The target was the ribonuclease VapC from an Omnitrophica bacterium.

Target sequence: MSAIVIDASVAVKWFLPEIHAEAAGRVLKSRRKLLAPDLIWAEIGNTLWKKNLRREITLKESHEILQDFLRFPLHICSSKALLNTAWSLAIQHNISVYDSLYLALAIGSDCCLITADRKFYESLRGKAIGKKVVWVEDAK

Starting nanobody, numbered sequentially along the chain: QVQLVESGGGLVQPRGSLRLSCAASGFTEGILWTSWYRQAPGKEREMVSTIRKSLTKGNYSDSVKGRFTISRDNAKNTVYLHMNSLKPEDTAVYYCNAILRFSEPWGQGTQVTVSS

Structure prediction before any mutation:
């Protein structure tokens, strides 16, 4: 089974009707192993917290989605194990360590990172490493 | 591992109402969202409405907004499509589907006919 790395921008769309949700659904349906660094848990929690704060979802809804996400079978990799590579990528490409953890995992697993974060995706266009990053609508 | 069965279709006059049901069985806890689609003769299948596992508010295509409402009864593992103010243009076979990890099961469809 081939693997892909997904980030919080993709995973959140499995539970919320945001733009690009259908593309994220195609990623979900694929036979590929879904990888992420453990940072993803905090990122999803923060996203749900913000959506409740903005009254886009109720407290009950946010709690239920959080539980659904925690039960979802992602293959989680330790951020500690990724940090040396992530730190080097962050320095080399002037991107955050947080984003670099995802990229480090994709490199270490010899697979692509699928993202729905437009700014992150665009910041890597024209760089060799950007070939590892696939825009969610272009994912097969 | 999930089976979907639509029911509730029929013949109805313009401005009438119908309630369609999409009953799910099997591994229903794996369903992340459920959608209604429709296909009129000679036309492509189009999305009508969708509802997420843990949200109460659904989403709708522009053609049905304000007339159709999607809802869910978790005790019965059933998603409903409440269709009001029906028009001849709503005549179609209505299908439900669901999105899960690794699969997208579809029901067999239920016919809705709106005639003057």
């Amino acid at each position: 089974m081939s693997a892909i790395v997904i980030d919080a921008s993709v995973a959140v769309k499995w539970f919320l009707p945001e733009i690009h949700a259908e593309a994220a659904g195609r990623v979900l349906k694929s036979r590929r192993k879904l990888l992420a660094p453990d940072l993803i848990w905090a990122e999803i929690g923060n996203t749900l917290w913000k959506k409740n704060l903005r009254r886009e979802i109720t407290l009950k809804e946010s709690h239920e989605i959080l539980q659904d996400f925690l039960r979802f079978p992602l293959h989680i990799c330790s951020s500690k194990a990724l940090l040396n590579t992530a730190w080097s990528l962050a320095i080399q490409h002037n991107i955050s360590v947080y984003d670099s953890l995802y990229l480090a995992l994709a490199i270490g697993s010899d697979c692509c990172l699928i993202t729905a974060d437009r700014k992150f995706y665009e910041s890597l266009r024209g760089k060799a490493i950007g070939k590892k990053v696939v825009w969610v609508e272009d994912a097969k | 591992q999930v089976q979907l069965v639509e029911s509730g279709g029929g013949l109805v006059q313009p401005r009438g109402s119908l309630r369609l049901s999409c009953a799910a069985s099997g591994f229903t806890e794996g369903i992340l969202w459920t959608s209604w689609y429709r296909q009129a003769p000679g036309k492509e299948r189009e999305m009508v409405s969708t509802i997420r596992k843990s949200l109460t508010k659904g989403n709708y295509s522009d053609s049905v907004k304000g007339r159709f409402t999607i809802s869910r009864d978790n005790a019965k593992n059933t998603v409903y499509l409440h269709m009001n103010s029906l028009k001849p243009e709503d005549t179609a076979v209505y299908y439900c589907n669901a999105i899960l990890r690794f699969s997208e099961p579809w029901g067999q469809g239920t016919q809705v006919t709106v005639s003057s």

None of these binders was made or assayed; all structures and effects on binding are computational predictions.

The first step combined L32→M in CDR1 with L100→S in CDR3. Binder L32 had rested against target F15 and L28, while L100 only grazed L28 and K29. Predicted affinity was essentially unchanged, and the starting design remained the parent sequence. M32 kept the leucine's contacts and added target W14, and S100 stayed marginal, while neighboring contacts were both gained and lost. Methionine plausibly served this nonpolar patch much as leucine had.

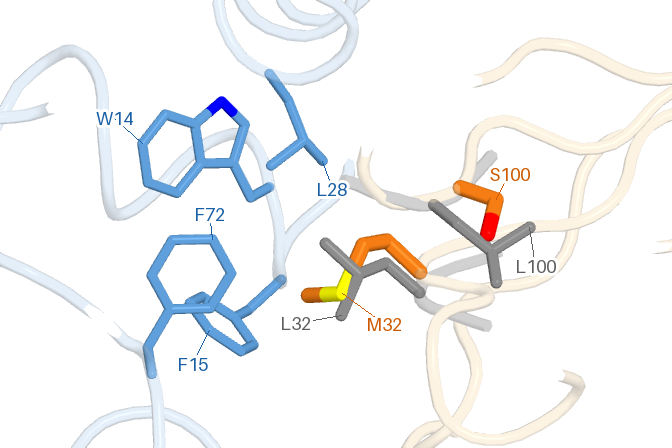
L32→M and L100→S near target W14, F15, L28 and F72, with old side chains gray, new ones orange and target residues blue. Each close-up shows one of several predicted models, with close polar atoms joined by dashes; the discussion ignores those that don't recur across predictions.

The second step was T56→S in CDR2, where threonine hydrogen-bonded to target E61 through both backbone and side chain. Predicted affinity held level, and the parent sequence stayed. Serine made the same bonds, suggesting that threonine's methyl group contributed little.

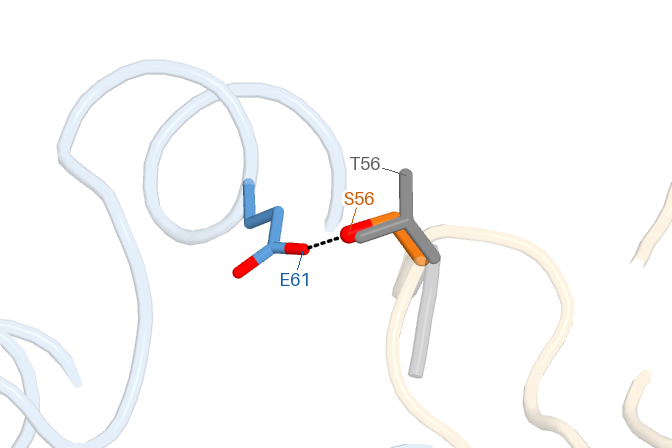
T56→S beside target E61.

Next came W33→R in CDR1 and R52→Y in CDR2. The tryptophan had lain against target W14 and G25; the arginine had touched F15, L16 and P17 and hydrogen-bonded to the backbone of K13. The pair gave higher predicted affinity and became the parent sequence. Y52 covered target W14, F15, L16 and P17, R33 bonded to the backbone of A21, and binder I99 gained contact with G25 and L28. An aromatic ring probably suited the nonpolar W14–P17 stretch, although this step could not separate the two replacements.

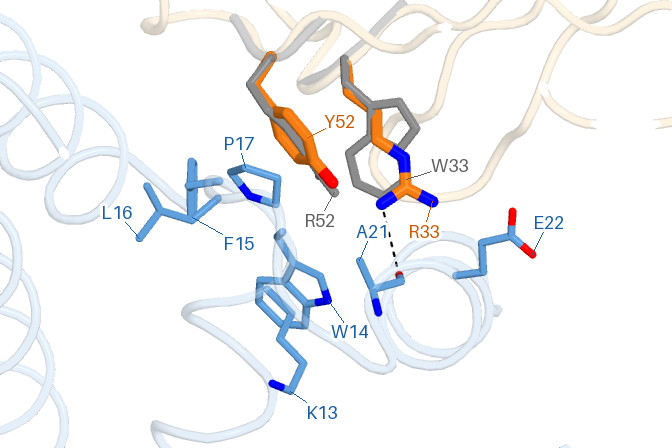
R52→Y and W33→R with target K13 to P17, A21 and E22.

The fourth step, Y52→R, removed that ring from the target's W14–P17 stretch while retaining R33. Predicted affinity was far lower, and the replacement was discarded. The complex could not be modelled reliably, so no contacts could be assigned. The tyrosine evidently mattered in this background; since the starting design had accommodated R52, repulsion from the new R33 may have contributed.

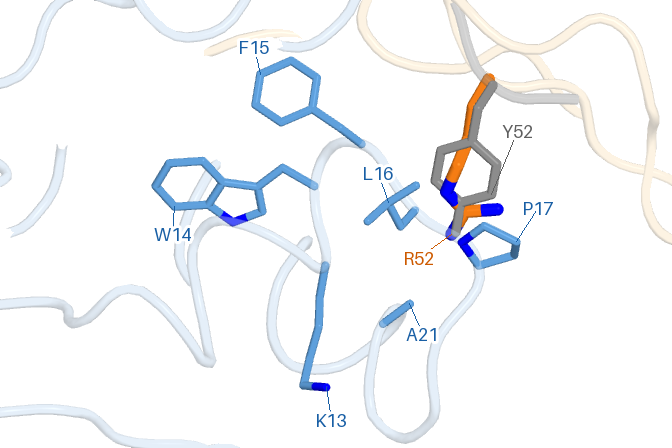
Y52→R with target K13 to P17 and A21.

R33→H was then paired with L55→R in CDR2. Binder R33 had bonded to the target's A21 backbone, and L55 had contacted L16, P17, E61 and I65. This variant had lower predicted affinity and was dropped. H33 merely brushed W14, and binder I99 lost its contacts. R55 formed a salt bridge with target E61, touched I57 and bonded to the E56 backbone, but left L16, P17 and I65. The new polar interactions may not have repaid the lost nonpolar contact, though either replacement could have been responsible.

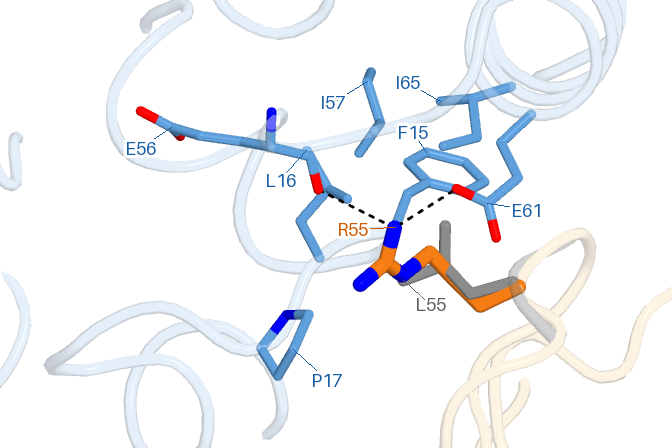
L55→R among target F15, L16, P17, E56, I57, E61 and I65.

The sixth step joined L55→Y with F102→G in CDR3. The leucine had the contacts just described, while the phenylalanine leaned on target R31 and shared a backbone hydrogen bond with L28. Predicted affinity was higher, and both replacements entered the parent sequence. Y55 retained L16, P17 and E61 and exchanged I65 for I57. G102 kept the backbone bond, which needs no side chain. Elsewhere, binder R33 gained a salt bridge with target E22, and R101 reached F72. The broad ring at 55 or greater flexibility in CDR3 might each have helped.

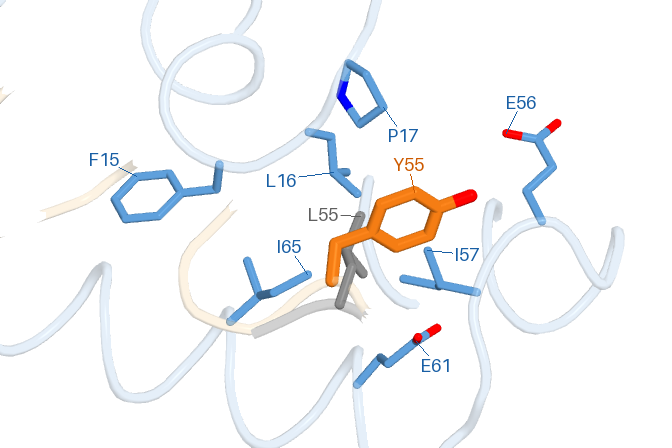
L55→Y among target F15, L16, P17, E56, I57, E61 and I65.

Y52→F and Y55→H followed, altering the tyrosines that together covered target W14–P17, I57 and E61. With predicted affinity lower, neither was kept. F52 preserved the tyrosine's contacts, but H55 lost I57 and E61, and binder R33 exchanged its E22 salt bridge for a bond to the K13 backbone. The smaller ring at 55 was a plausible cause, but the missing hydroxyl at 52 could not be excluded.

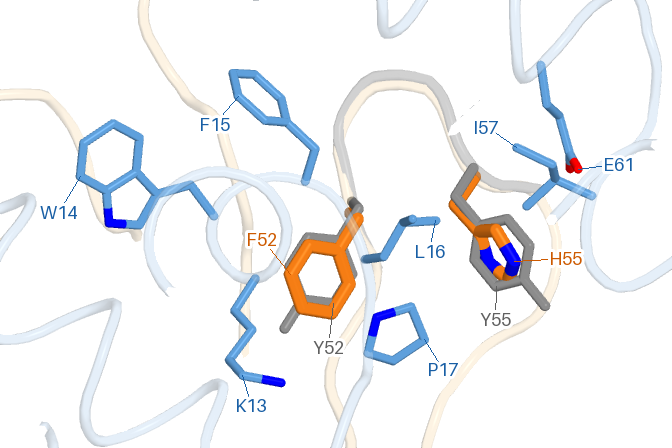
Y52→F and Y55→H with target K13 to P17, I57 and E61.

In the eighth step, Y52→I put a branched aliphatic group in place of the ring spanning target W14–P17. The predicted affinity was lower, so tyrosine stayed. I52 missed W14, and the binder also lost the contacts of R33 with E22, Y55 with L16 and N59 with P17. Hydrophobicity alone appeared insufficient, perhaps because the ring also positioned its neighbors.

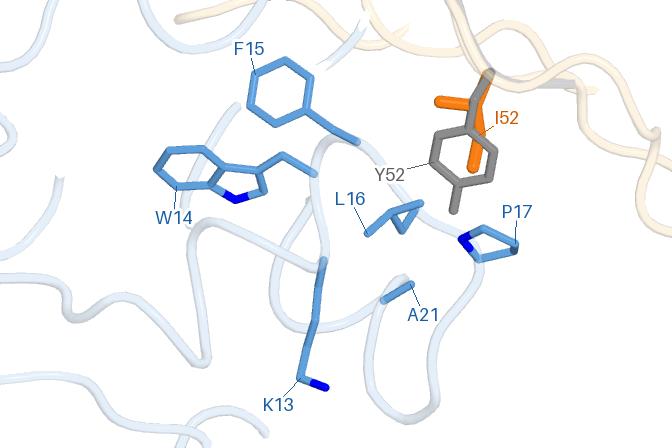
Y52→I with target K13 to P17 and A21.

Y52→N set a small polar amide against the same stretch. It too gave lower predicted affinity and was set aside. N52 touched only target F15 and L16, and the salt bridge from binder R33 disappeared. Asparagine was probably too short and polar to cover this surface.

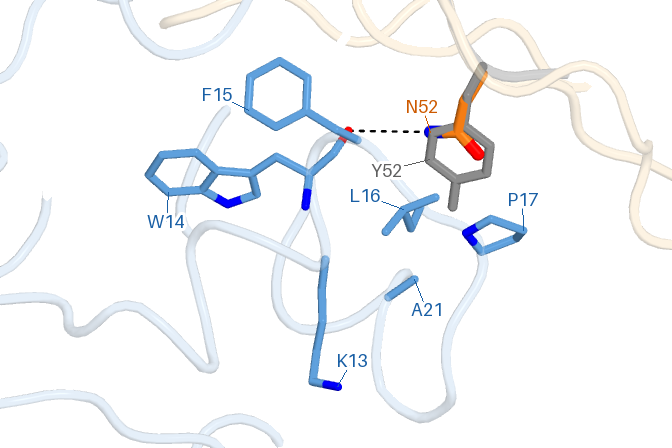
Y52→N with target K13 to P17 and A21.

The tenth step was R101→W in CDR3. The arginine had contacted target L28, L34 and F72 and hydrogen-bonded to the backbone of S30 and R32. Predicted affinity scarcely moved, leaving the parent sequence in place. W101 kept L34, F72 and the R32 bond and added R31 and P73, but the S30 bond was lost, and both it and binder L32 left L28. Gains and losses seemed to balance, with either large side chain able to donate a hydrogen bond.

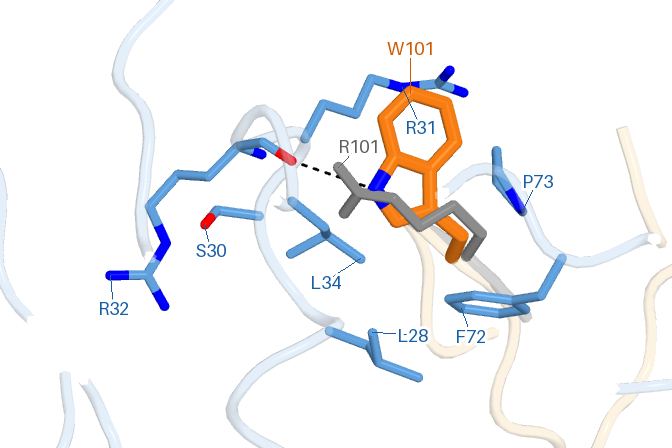
R101→W among target L28, S30, R31, R32, L34, F72 and P73.

Y52→K and Y55→F were introduced together, again changing the rings over target W14–P17, I57 and E61. The result was a far lower predicted affinity, and the pair was rejected. F55 retained the tyrosine's contacts. K52 bonded to the K13 backbone but lost W14 and P17, while binder R33 and N59 lost A21 and P17, respectively. The resemblance to Y52→R pointed to positive charge at 52, although the lysine was not examined alone.

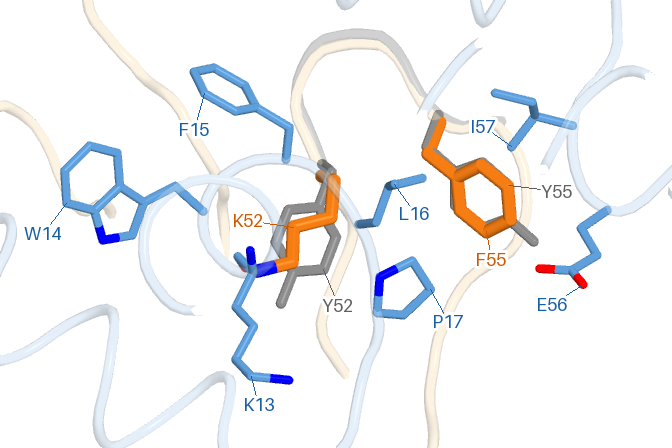
Y55→F and Y52→K with target K13 to P17, E56 and I57.

The twelfth step, Y52→L, offered the target's W14–P17 stretch a different aliphatic shape. Predicted affinity was lower than in the parent sequence, which was retained. L52 reached only L16 and P17, and the same neighboring contacts vanished as with isoleucine. This strengthened the inference that the site needed the reach of an aromatic ring.

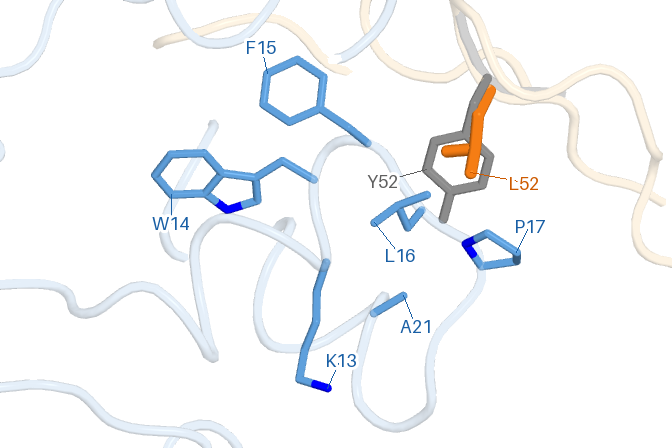
Y52→L with target K13 to P17 and A21.

S54→R in CDR2 replaced a serine that sat against target E64 and I65 and hydrogen-bonded to D68. Higher predicted affinity followed, and R54 joined the parent sequence. Arginine kept E64 and I65, lay along D68 and formed a salt bridge with it. Charge pairing on this acidic helix presumably outweighed both the nearby positive charge of target R71 and the loss of binder R33's bond to A21.

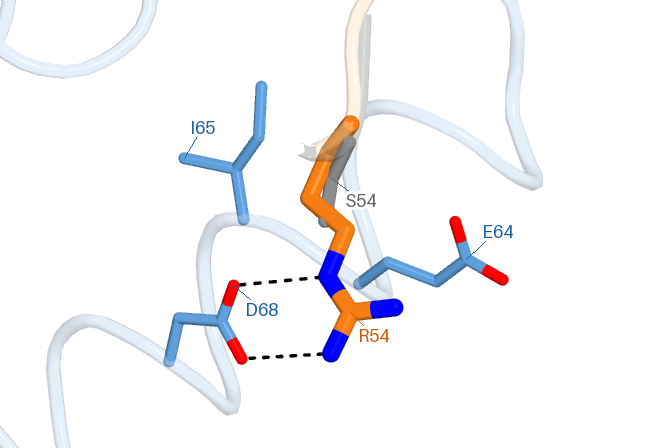
S54→R with target E64, I65 and D68.

The fourteenth step repeated T56→S in this new background, where threonine still bonded to target E61. There was no appreciable change in predicted affinity, and threonine was retained. Serine again reproduced the bonds, consistent with the hydroxyl being the useful part of the side chain.

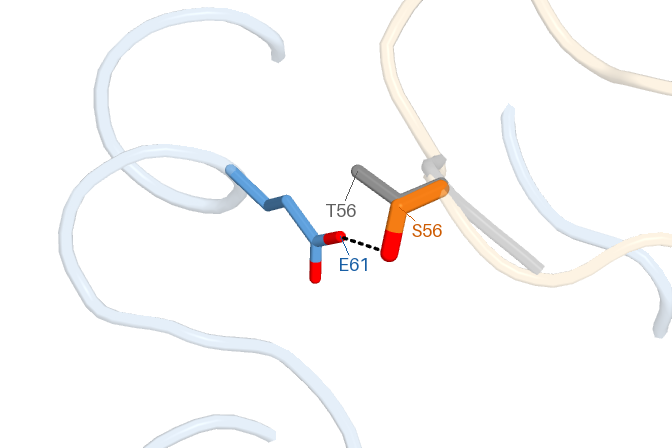
T56→S beside target E61.

R54→K was next combined with L100→Y. The arginine had engaged target E64, I65 and D68, whereas the leucine lay at the fringe of L28 and K29. Predicted affinity came out lower, and both were discarded. K54 had the same partners, including the D68 salt bridge, and Y100 remained peripheral. The contacts did not explain the decline.

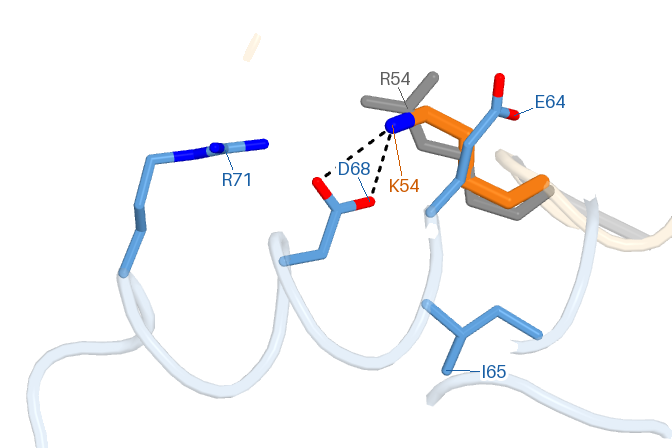
R54→K with target E64, I65, D68 and R71.

The sixteenth step made R101→L and G102→D. Binder R101 had bonded to the target backbone at L28, S30 and R32 while contacting L28, L34 and F72; G102 had bonded to the L28 backbone. The pair had lower predicted affinity and was not carried forward. L101 touched L28, F72 and P73 but lost L34 and the hydrogen bonds. D102 kept the L28 bond and added bonds to R31, while binder S103 lost its backbone bond to K29. Removing the hydrogen-bond donor at 101 may have been costly, though the aspartate could also have disturbed the loop.

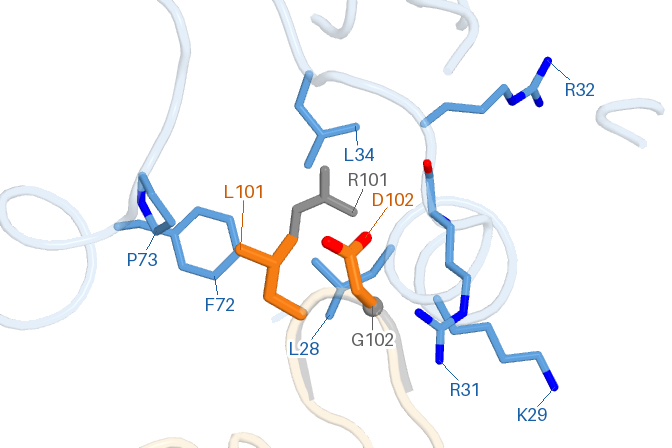
R101→L and G102→D among target L28, K29, R31, R32, L34, F72 and P73.

R33→S and T56→K altered the binder's salt bridge to target E22 and its hydrogen bonds to E61. Predicted affinity was lower, and the parent sequence stood. S33 made no lasting contact, and K56 kept only the backbone bond, without forming a salt bridge. Binder Y37 gained a hydrogen bond to E22, which apparently did not make up for the losses at the two positions.

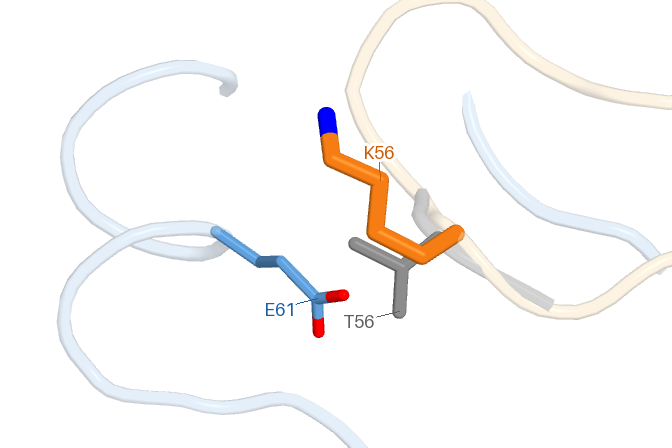
T56→K beside target E61.

The best design overall was therefore that of the thirteenth step, carrying W33→R, R52→Y, S54→R, L55→Y and F102→G. Its predicted affinity was far higher than that of the starting nanobody, and its interface was modelled with confidence.

Final sequence: QVQLVESGGGLVQPRGSLRLSCAASGFTEGILRTSWYRQAPGKEREMVSTIYKRYTKGNYSDSVKGRFTISRDNAKNTVYLHMNSLKPEDTAVYYCNAILRGSEPWGQGTQVTVSS

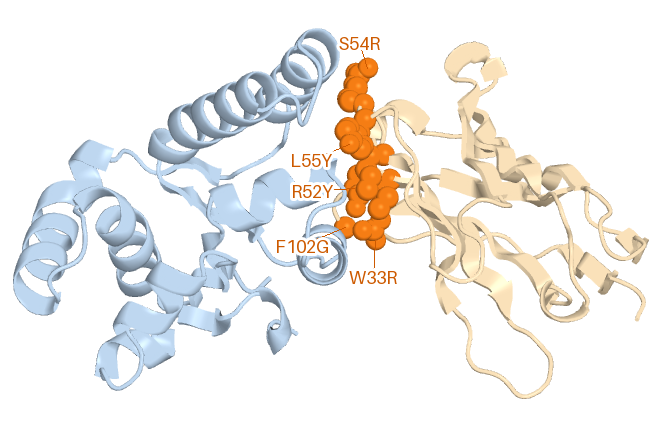
The final complex, with the target pale blue, the binder pale orange and side chains that differ from the start shown as orange spheres.

The predictions favored broad aromatic coverage of the target's W14–P17 stretch, most clearly by tyrosine at binder position 52, with a second tyrosine at 55 extending to I57 and E61. Around this core they favored partners for acidic target residues: arginine at 54 beside K53 for D68, threonine or serine at 56 for E61 and, less certainly, arginine at 33 for E22. On the other side, binder L32 and I99 covered target L28, while CDR3 followed the L28–R32 backbone and paired E104 with K29. There, a large hydrogen-bond donor, arginine or tryptophan, suited position 101, and glycine sufficed at 102.

The clearest things to avoid were aliphatic, small polar and especially positively charged residues at 52. Arginine or histidine at 55, leucine at 101 and lysine at 54 or 56 also accompanied lower predicted affinity, but only alongside other replacements, so those cautions remained tentative.